Scientist: The target is a polyketide cyclase/dehydrase from Paracoccus, with this sequence: MKFSTRQDTDLASEQLFDFLADFDRLERLMTRRGVVVRRIDPRSEPGVGRGWELSFDWRGKRRNMRLDVVRFDRPELIAIEGQSELFEISIDMAIVALTPTKSRLNMQIDVRPRSMRARLLLQTAKLGKGQLDRKFDLRIAELLGDVTRAAA

The starting minibinder is: DFEEEFEDDVDEALALMALILVIFFGVDLKNPDHFDDKTERFLRIFFSVAKNSGADVDDDEELMALYDEAFDKFEAEDDSQ

Predicted structure:
Amino acid sequence: MKFSTRQDTDLASEQLFDFLADFDRLERLMTRRGVVVRRIDPRSEPGVGRGWELSFDWRGKRRNMRLDVVRFDRPELIAIEGQSELFEISIDMAIVALTPTKSRLNMQIDVRPRSMRARLLLQTAKLGKGQLDRKFDLRIAELLGDVTRAAA
Amino acid sequence: DFEEEFEDDVDEALALMALILVIFFGVDLKNPDHFDDKTERFLRIFFSVAKNSGADVDDDEELMALYDEAFDKFEAEDDSQ
Repeated sequence: MKFSTRQDTDLASEQLFDFLADFDRLERLMTRRGVVVRRIDPRSEPGVGRGWELSFDWRGKRRNMRLDVVRFDRPELIAIEGQSELFEISIDMAIVALTPTKSRLNMQIDVRPRSMRARLLLQTAKLGKGQLDRKFDLRIAELLGDVTRAAA
Repeated sequence: DFEEEFEDDVDEALALMALILVIFFGVDLKNPDHFDDKTERFLRIFFSVAKNSGADVDDDEELMALYDEAFDKFEAEDDSQ
């Protein structure tokens, strides 16, 4: 199951990268929204080897996920791999410089099943995917718009 | 209970998608999404088919056959609405 978006911004590619790479901000955001976040083998700087164990309650059950940064190529690419008991996830954030002051985010999230049972569960969850596609695209655009305004 | 376990596994898939939205754009897990009406209707049909068939839900091939029958019934009902 894939989500993708393309967003053009009034940020230089380095500015956009540094915004996306602010993992301390990401950790605070997740904590504020109800995720228990444990940093795994943390470095003082963001980069490959940074990881998280995430735990949260969803519909009365405790859910767990592990995320790891696997690519961190400033200013062009951040890649994160994740896994839970049933699923693997890839998050790819690719940045293309359009001009010295404008850039493009190409973002893809890919959720993959680890078994036949997990595949059927994803096909069932896909029945609600259309709503999530619209929300994903809109929310990314809103964030990038807010950051652009703050930088101006 | 197979029905409860299967619904919990569907919830995990939806929770994974919700967590992605939390990471990037502010879905609040204190007000979680419910199954949409299509997902709930499919699950009702699926459990009805499984109950009537006596299929072995631990056998991948039989589970796939249950899913295919339930999805065909789901699409037939969806088209009539």

Every structure and binding outcome here is a prediction from modeled complexes, not a measurement.

What does Ala13Leu/Ile20Leu/Phe35Glu do to the binder?

Colleague: Predicted binding is essentially unchanged. These first-helix and loop positions have no dependable contacts to compare, because neither version settles reliably on the target. The starting design remains the parent sequence.

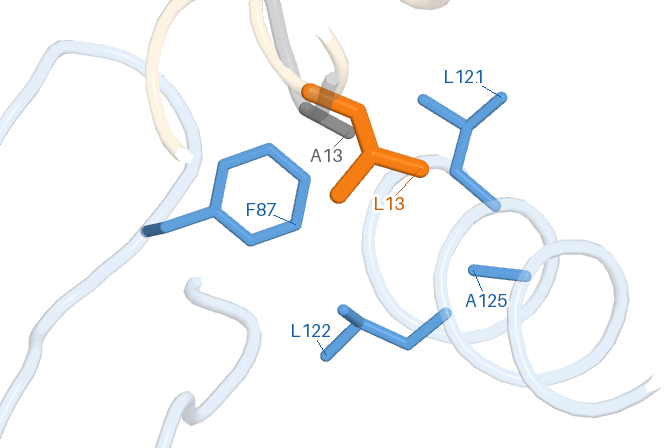
Ala13Leu near target Phe87, Leu121, Leu122 and Ala125, with the old side chain gray, the new one orange and target residues blue. Here and below, any dashes link polar atoms that lie close in one sampled model; the description keeps to bonds found in a majority of the models.

Scientist: What about Leu63Arg, in the third helix?

Colleague: It comes out behind in the prediction and is dropped. It puts a charge in place of a hydrophobic side chain, but the placement of both binders is too uncertain for contacts to explain the result.

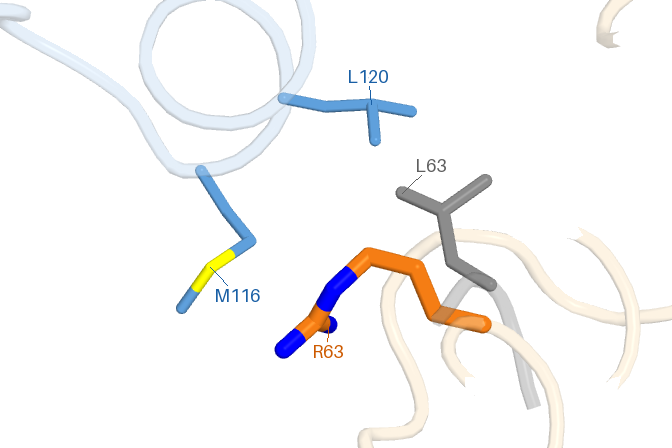
Leu63Arg with target Met116 and Leu120.

Scientist: And Glu5Ser, early in the first helix?

Colleague: The calculation favors it, and it enters the parent sequence. The binder now has a credible placement, though Ser5 makes no consistent target contact. Removing a charge from this very acidic stretch may help, but the contacts supply no reason.

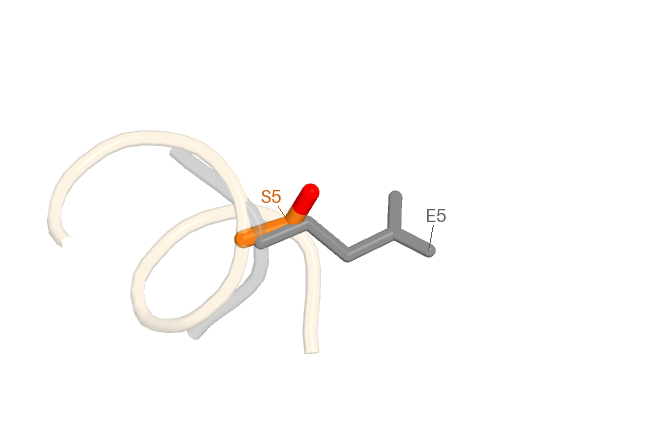
Glu5Ser, with no target residue close enough to be drawn.

Scientist: How does Leu63Phe fare?

Colleague: Predicted binding is greatly reduced, so the leucine stays. It rests against target Arg117 and Leu120, whereas with phenylalanine the model can no longer place the binder reliably. Arginine also fares poorly here, suggesting little tolerance for larger side chains.

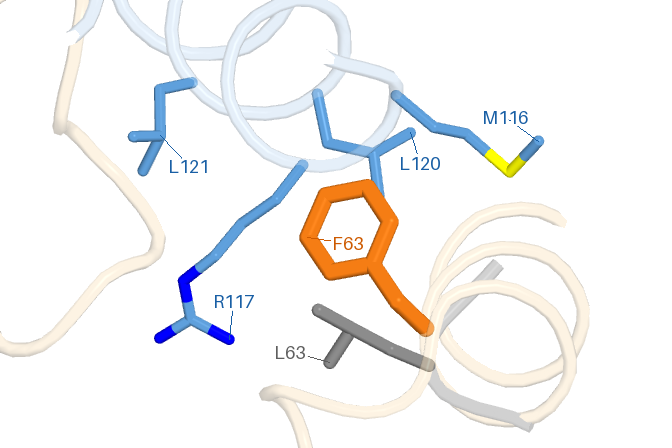
Leu63Phe with target Met116, Arg117, Leu120 and Leu121.

Scientist: What happens with Leu16Ile/Leu21Met/Val27Glu?

Colleague: The set is expected to enhance affinity and is carried forward. In the first helix, Ile16 keeps the leucine's contacts with target Phe87 and Ile89 but loses Met65. Met21 reaches beyond target Phe136 to Lys135 and Arg139. In the loop, Glu27 adds a salt bridge to target Arg139, which valine only touches. Binder Asp58 and Asp60 also pick up polar contacts with target Arg117. No single mutation can take the credit.

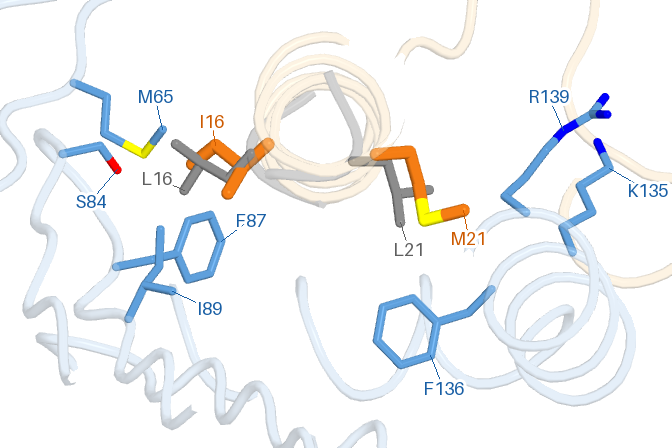
Leu16Ile and Leu21Met with target Met65, Phe87, Ile89, Lys135, Phe136 and Arg139.

Scientist: What if the charge is reversed with Glu27Lys?

Colleague: The prediction hardly moves, and Glu27 stays. Lysine gives up the salt bridge and only grazes target Arg33 and Arg139. Meanwhile, binder Glu12 gains hydrogen bonds to the backbone of target Glu85 and Leu86. Either the bridge matters little or gains elsewhere offset its loss.

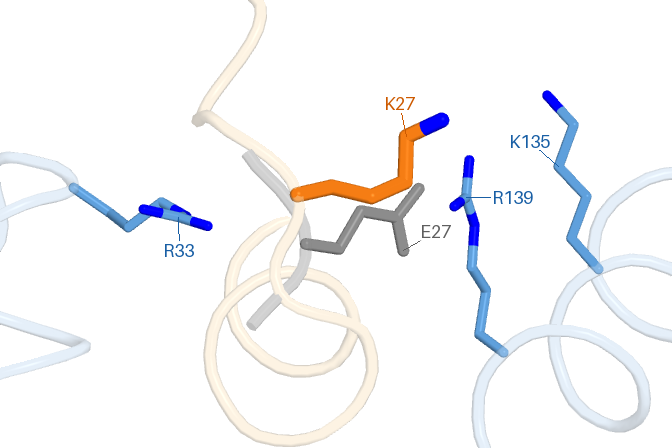
Glu27Lys with target Arg33, Lys135 and Arg139.

Scientist: What does Ile23Met do in the first helix?

Colleague: It comes out ahead in the prediction and joins the parent sequence. Methionine keeps the isoleucine's contacts with target Leu26 and Met30 and extends to Leu67, so a longer, flexible chain probably fills this hydrophobic pocket better. Binder Ala15 also meets target Arg63, and the Glu12 hydrogen bonds appear again.

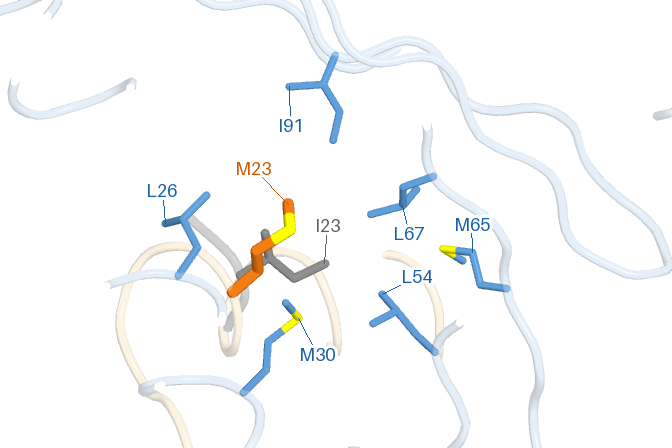
Ile23Met with target Leu26, Met30, Leu54, Met65, Leu67 and Ile91.

Scientist: And Pro32Val, in the loop?

Colleague: The calculation disfavors it, so proline is retained. The Pro32 backbone hydrogen-bonds to target Arg59, while valine merely brushes target Trp58, Leu132 and Lys135. Despite new contacts elsewhere, salt bridges from binder Glu27 to target Lys135 and from binder Asp28 to target Arg33 disappear. Proline's rigidity may hold the loop in a useful shape.

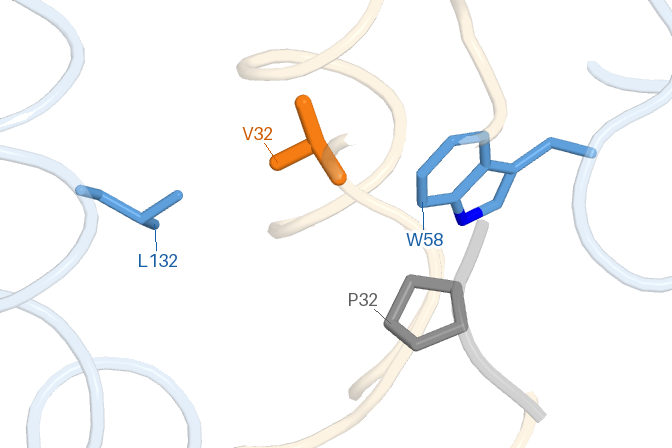
Pro32Val with target Trp58 and Leu132.

Scientist: How about Thr39Met, in the second helix?

Colleague: Predicted binding is about the same, and the mutation is not kept. Threonine lightly touches target Thr124, Leu127 and Gly128, while methionine lies more fully against Ala125, Leu127 and Gly128. Contacts in the binder's first helix are both gained and lost, which may explain why the extra packing brings no net benefit.

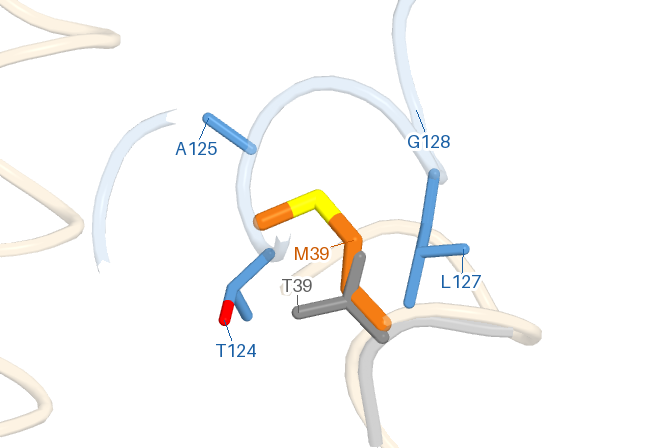
Thr39Met with target Thr124, Ala125, Leu127 and Gly128.

Scientist: What comes of Ala13Val?

Colleague: Predicted binding is improved, and Val13 goes into the parent sequence. Alanine contacts only target Phe87, but valine also reaches Leu122 and Ala125, plausibly filling a small hydrophobic gap. The earlier leucine here says little about size, since it comes with other mutations in a binder of uncertain placement.

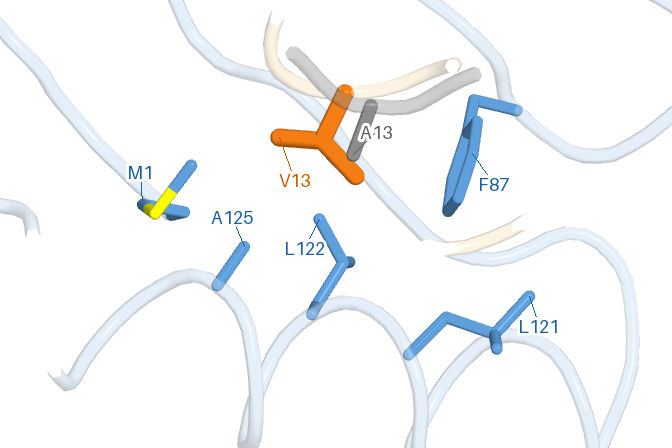
Ala13Val with target Met1, Phe87, Leu121, Leu122 and Ala125.

Scientist: What is the effect of Asp60Glu, in the third helix?

Colleague: It is expected to reduce affinity and is set aside. The longer side chain trades a salt bridge with target Arg117 for contact with Met116. Binder Asp9 pairs with that arginine instead, but the backbones of binder Val57 and Asp58 lose their hydrogen bonds to it. Aspartate's shorter reach seems to suit this arrangement better.

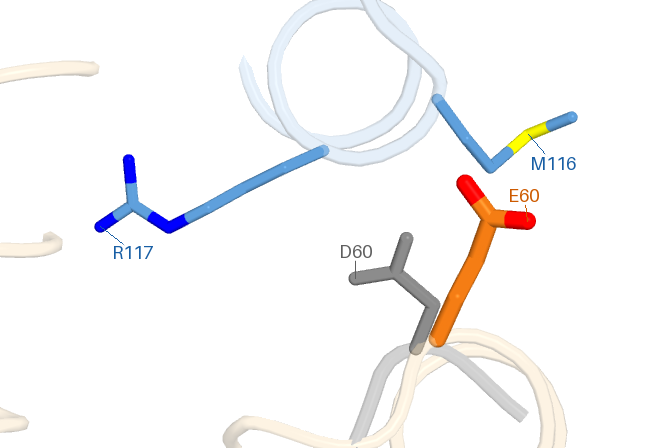
Asp60Glu with target Met116 and Arg117.

Scientist: And the combination Met17Phe/Asp60Glu?

Colleague: This pair comes out ahead in the prediction, and both mutations are carried forward. Glu60 causes much the same exchange around target Arg117 as before. Met17 touches target Phe3 and Ile109, whereas Phe17 keeps Phe3 and swaps Ile109 for Leu132, Lys135 and Phe136. Since Asp60Glu alone is disfavored in the same parent sequence, the gain points to Phe17, whose ring probably fits well among these aromatic and aliphatic groups.

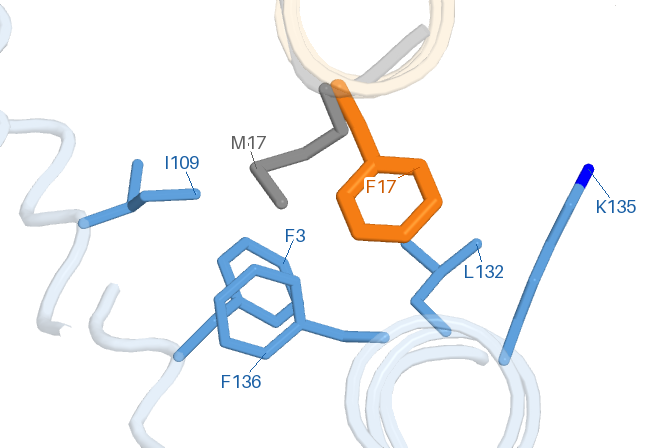
Met17Phe with target Phe3, Ile109, Leu132, Lys135 and Phe136.

Scientist: Where does Phe25Gly/Thr39Met/Tyr67Phe land?

Colleague: It is roughly level in the prediction, so the parent sequence stands. Gly25 gives up the ring's contacts with target Arg139, Ile140 and Leu143, making only a backbone hydrogen bond to Arg139. Met39 again settles against target Ala125, Leu127 and Gly128. Phe67 stays beside target Leu120 and Gln123 but loses the tyrosine's hydrogen bonds to Leu120 and Thr124. The contacts don't explain why these losses cost so little, and opposing effects may be hidden.

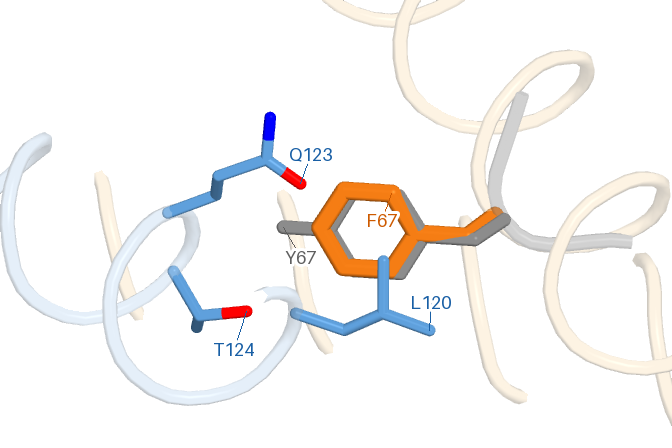
Tyr67Phe with target Leu120, Gln123 and Thr124.

Scientist: What about Phe42His, in the second helix?

Colleague: The calculation strongly disfavors it, and Phe42 stays. Phenylalanine covers target Thr124 and Leu127, while histidine keeps only Leu127. Binder Val10 also loses its contacts with target Leu121 and Thr124. A smaller, more polar ring likely covers this face of the target helix poorly and disturbs the neighboring packing.

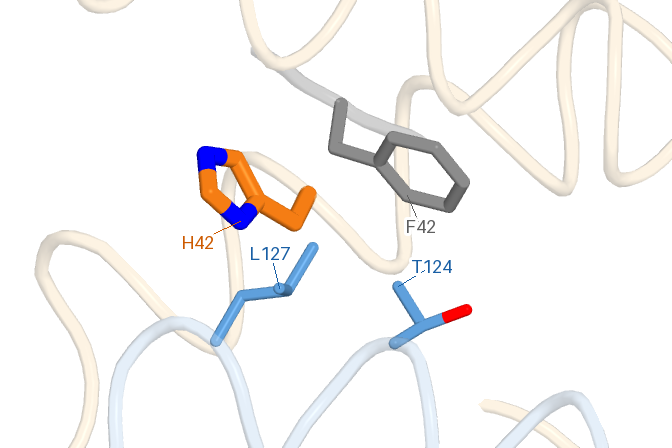
Phe42His with target Thr124 and Leu127.

Scientist: How does Phe17Tyr/Asp28Asn/Tyr67Phe/Phe71Leu turn out?

Colleague: Predicted binding is improved, and the whole set is adopted. Tyr17 retains contacts with target Phe3, Leu132 and Lys135, and its hydroxyl hydrogen-bonds to the backbone of Leu132 and Phe136. Asn28 loses the salt bridge to target Arg33 and only skims it. Phe67 again gives up hydrogen bonds but keeps its packing. Leu71 grazes target Leu127, where phenylalanine also grazes Gln123. The new hydroxyl is a plausible contributor, but this step cannot separate the mutations.

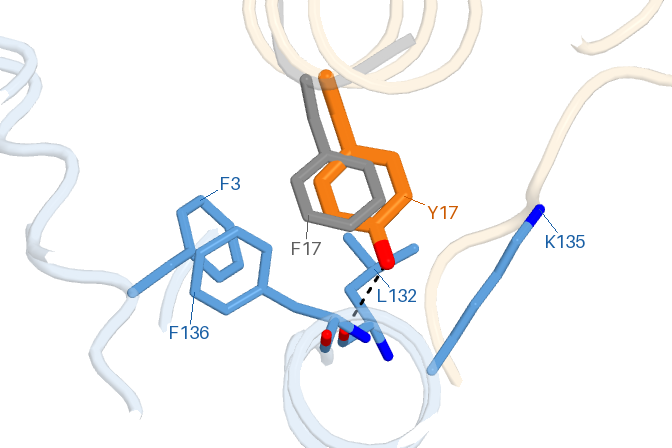
Phe17Tyr with target Phe3, Leu132, Lys135 and Phe136.

Scientist: And Asp11Tyr/Gly26Tyr?

Colleague: The pair falls far behind in the prediction and is discarded. Tyr11 replaces a salt bridge to target Arg59 with packing against Trp58 and Arg59. Tyr26 loses the glycine's backbone hydrogen bond to target Arg33, instead hydrogen-bonding to Arg25 and touching Leu29 and Leu143. Binder Glu12 also loses its bonds to the backbone of target Glu85 and Leu86. The lost charge pair, or strain from replacing glycine just after the helix, could be responsible, but neither is isolated.

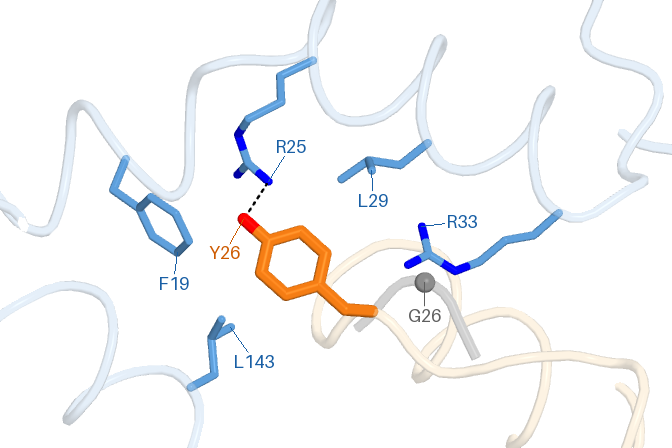
Gly26Tyr with target Phe19, Arg25, Leu29, Arg33 and Leu143.

Scientist: Which design is best overall?

Colleague: The one combining Glu5Ser/Ala13Val/Leu16Ile/Met17Tyr/Leu21Met/Ile23Met/Val27Glu/Asp28Asn/Asp60Glu/Tyr67Phe/Phe71Leu. It comes out far ahead of the start in the prediction, with a confidently modeled interface. Its sequence is: DFEESFEDDVDEVLAIYALIMVMFFGENLKNPDHFDDKTERFLRIFFSVAKNSGADVDDEEELMALFDEALDKFEAEDDSQ

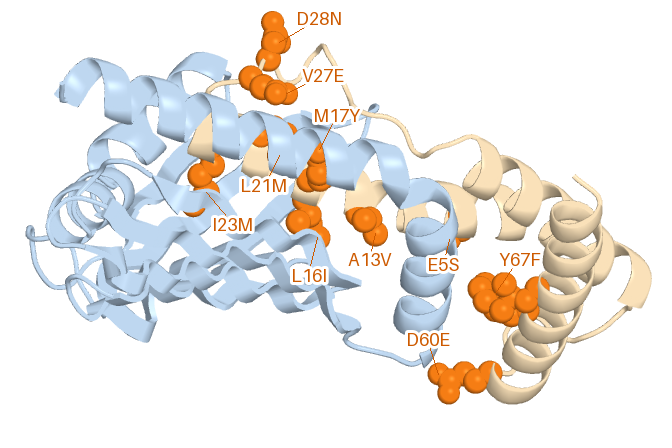
The final complex, with the target pale blue, the binder pale orange and side chains that differ from the start as orange spheres.

Scientist: So what does this target want from a binder?

Colleague: The predictions favor a first helix whose hydrophobic side chains fit between the target's strands and helices. That means valine at binder position 13 near target Phe87, an aromatic ring at 17 near target Phe3 and Leu132, and methionine at 23 reaching target Leu67. Binder Ile16, Leu19, Ile20 and Phe24 extend this nonpolar surface. Binder Phe42 and Leu63 cover the target helix running from Arg117 to Leu127, and Pro32 appears to shape the loop.

Around that core, binder Asp9, Asp11 and Glu27 pair with the target's arginines and lysines, though the charge at 27 seems dispensable. Aspartate is favored at 60 when compared alone, even though the best design carries glutamate.

The calculations argue against arginine or phenylalanine at binder position 63, histidine at 42, valine at 32, and tyrosines at 11 and 26 together. Added bulk at 39 brings no predicted gain, so a larger side chain seems to help only where the target has a suitable space for it.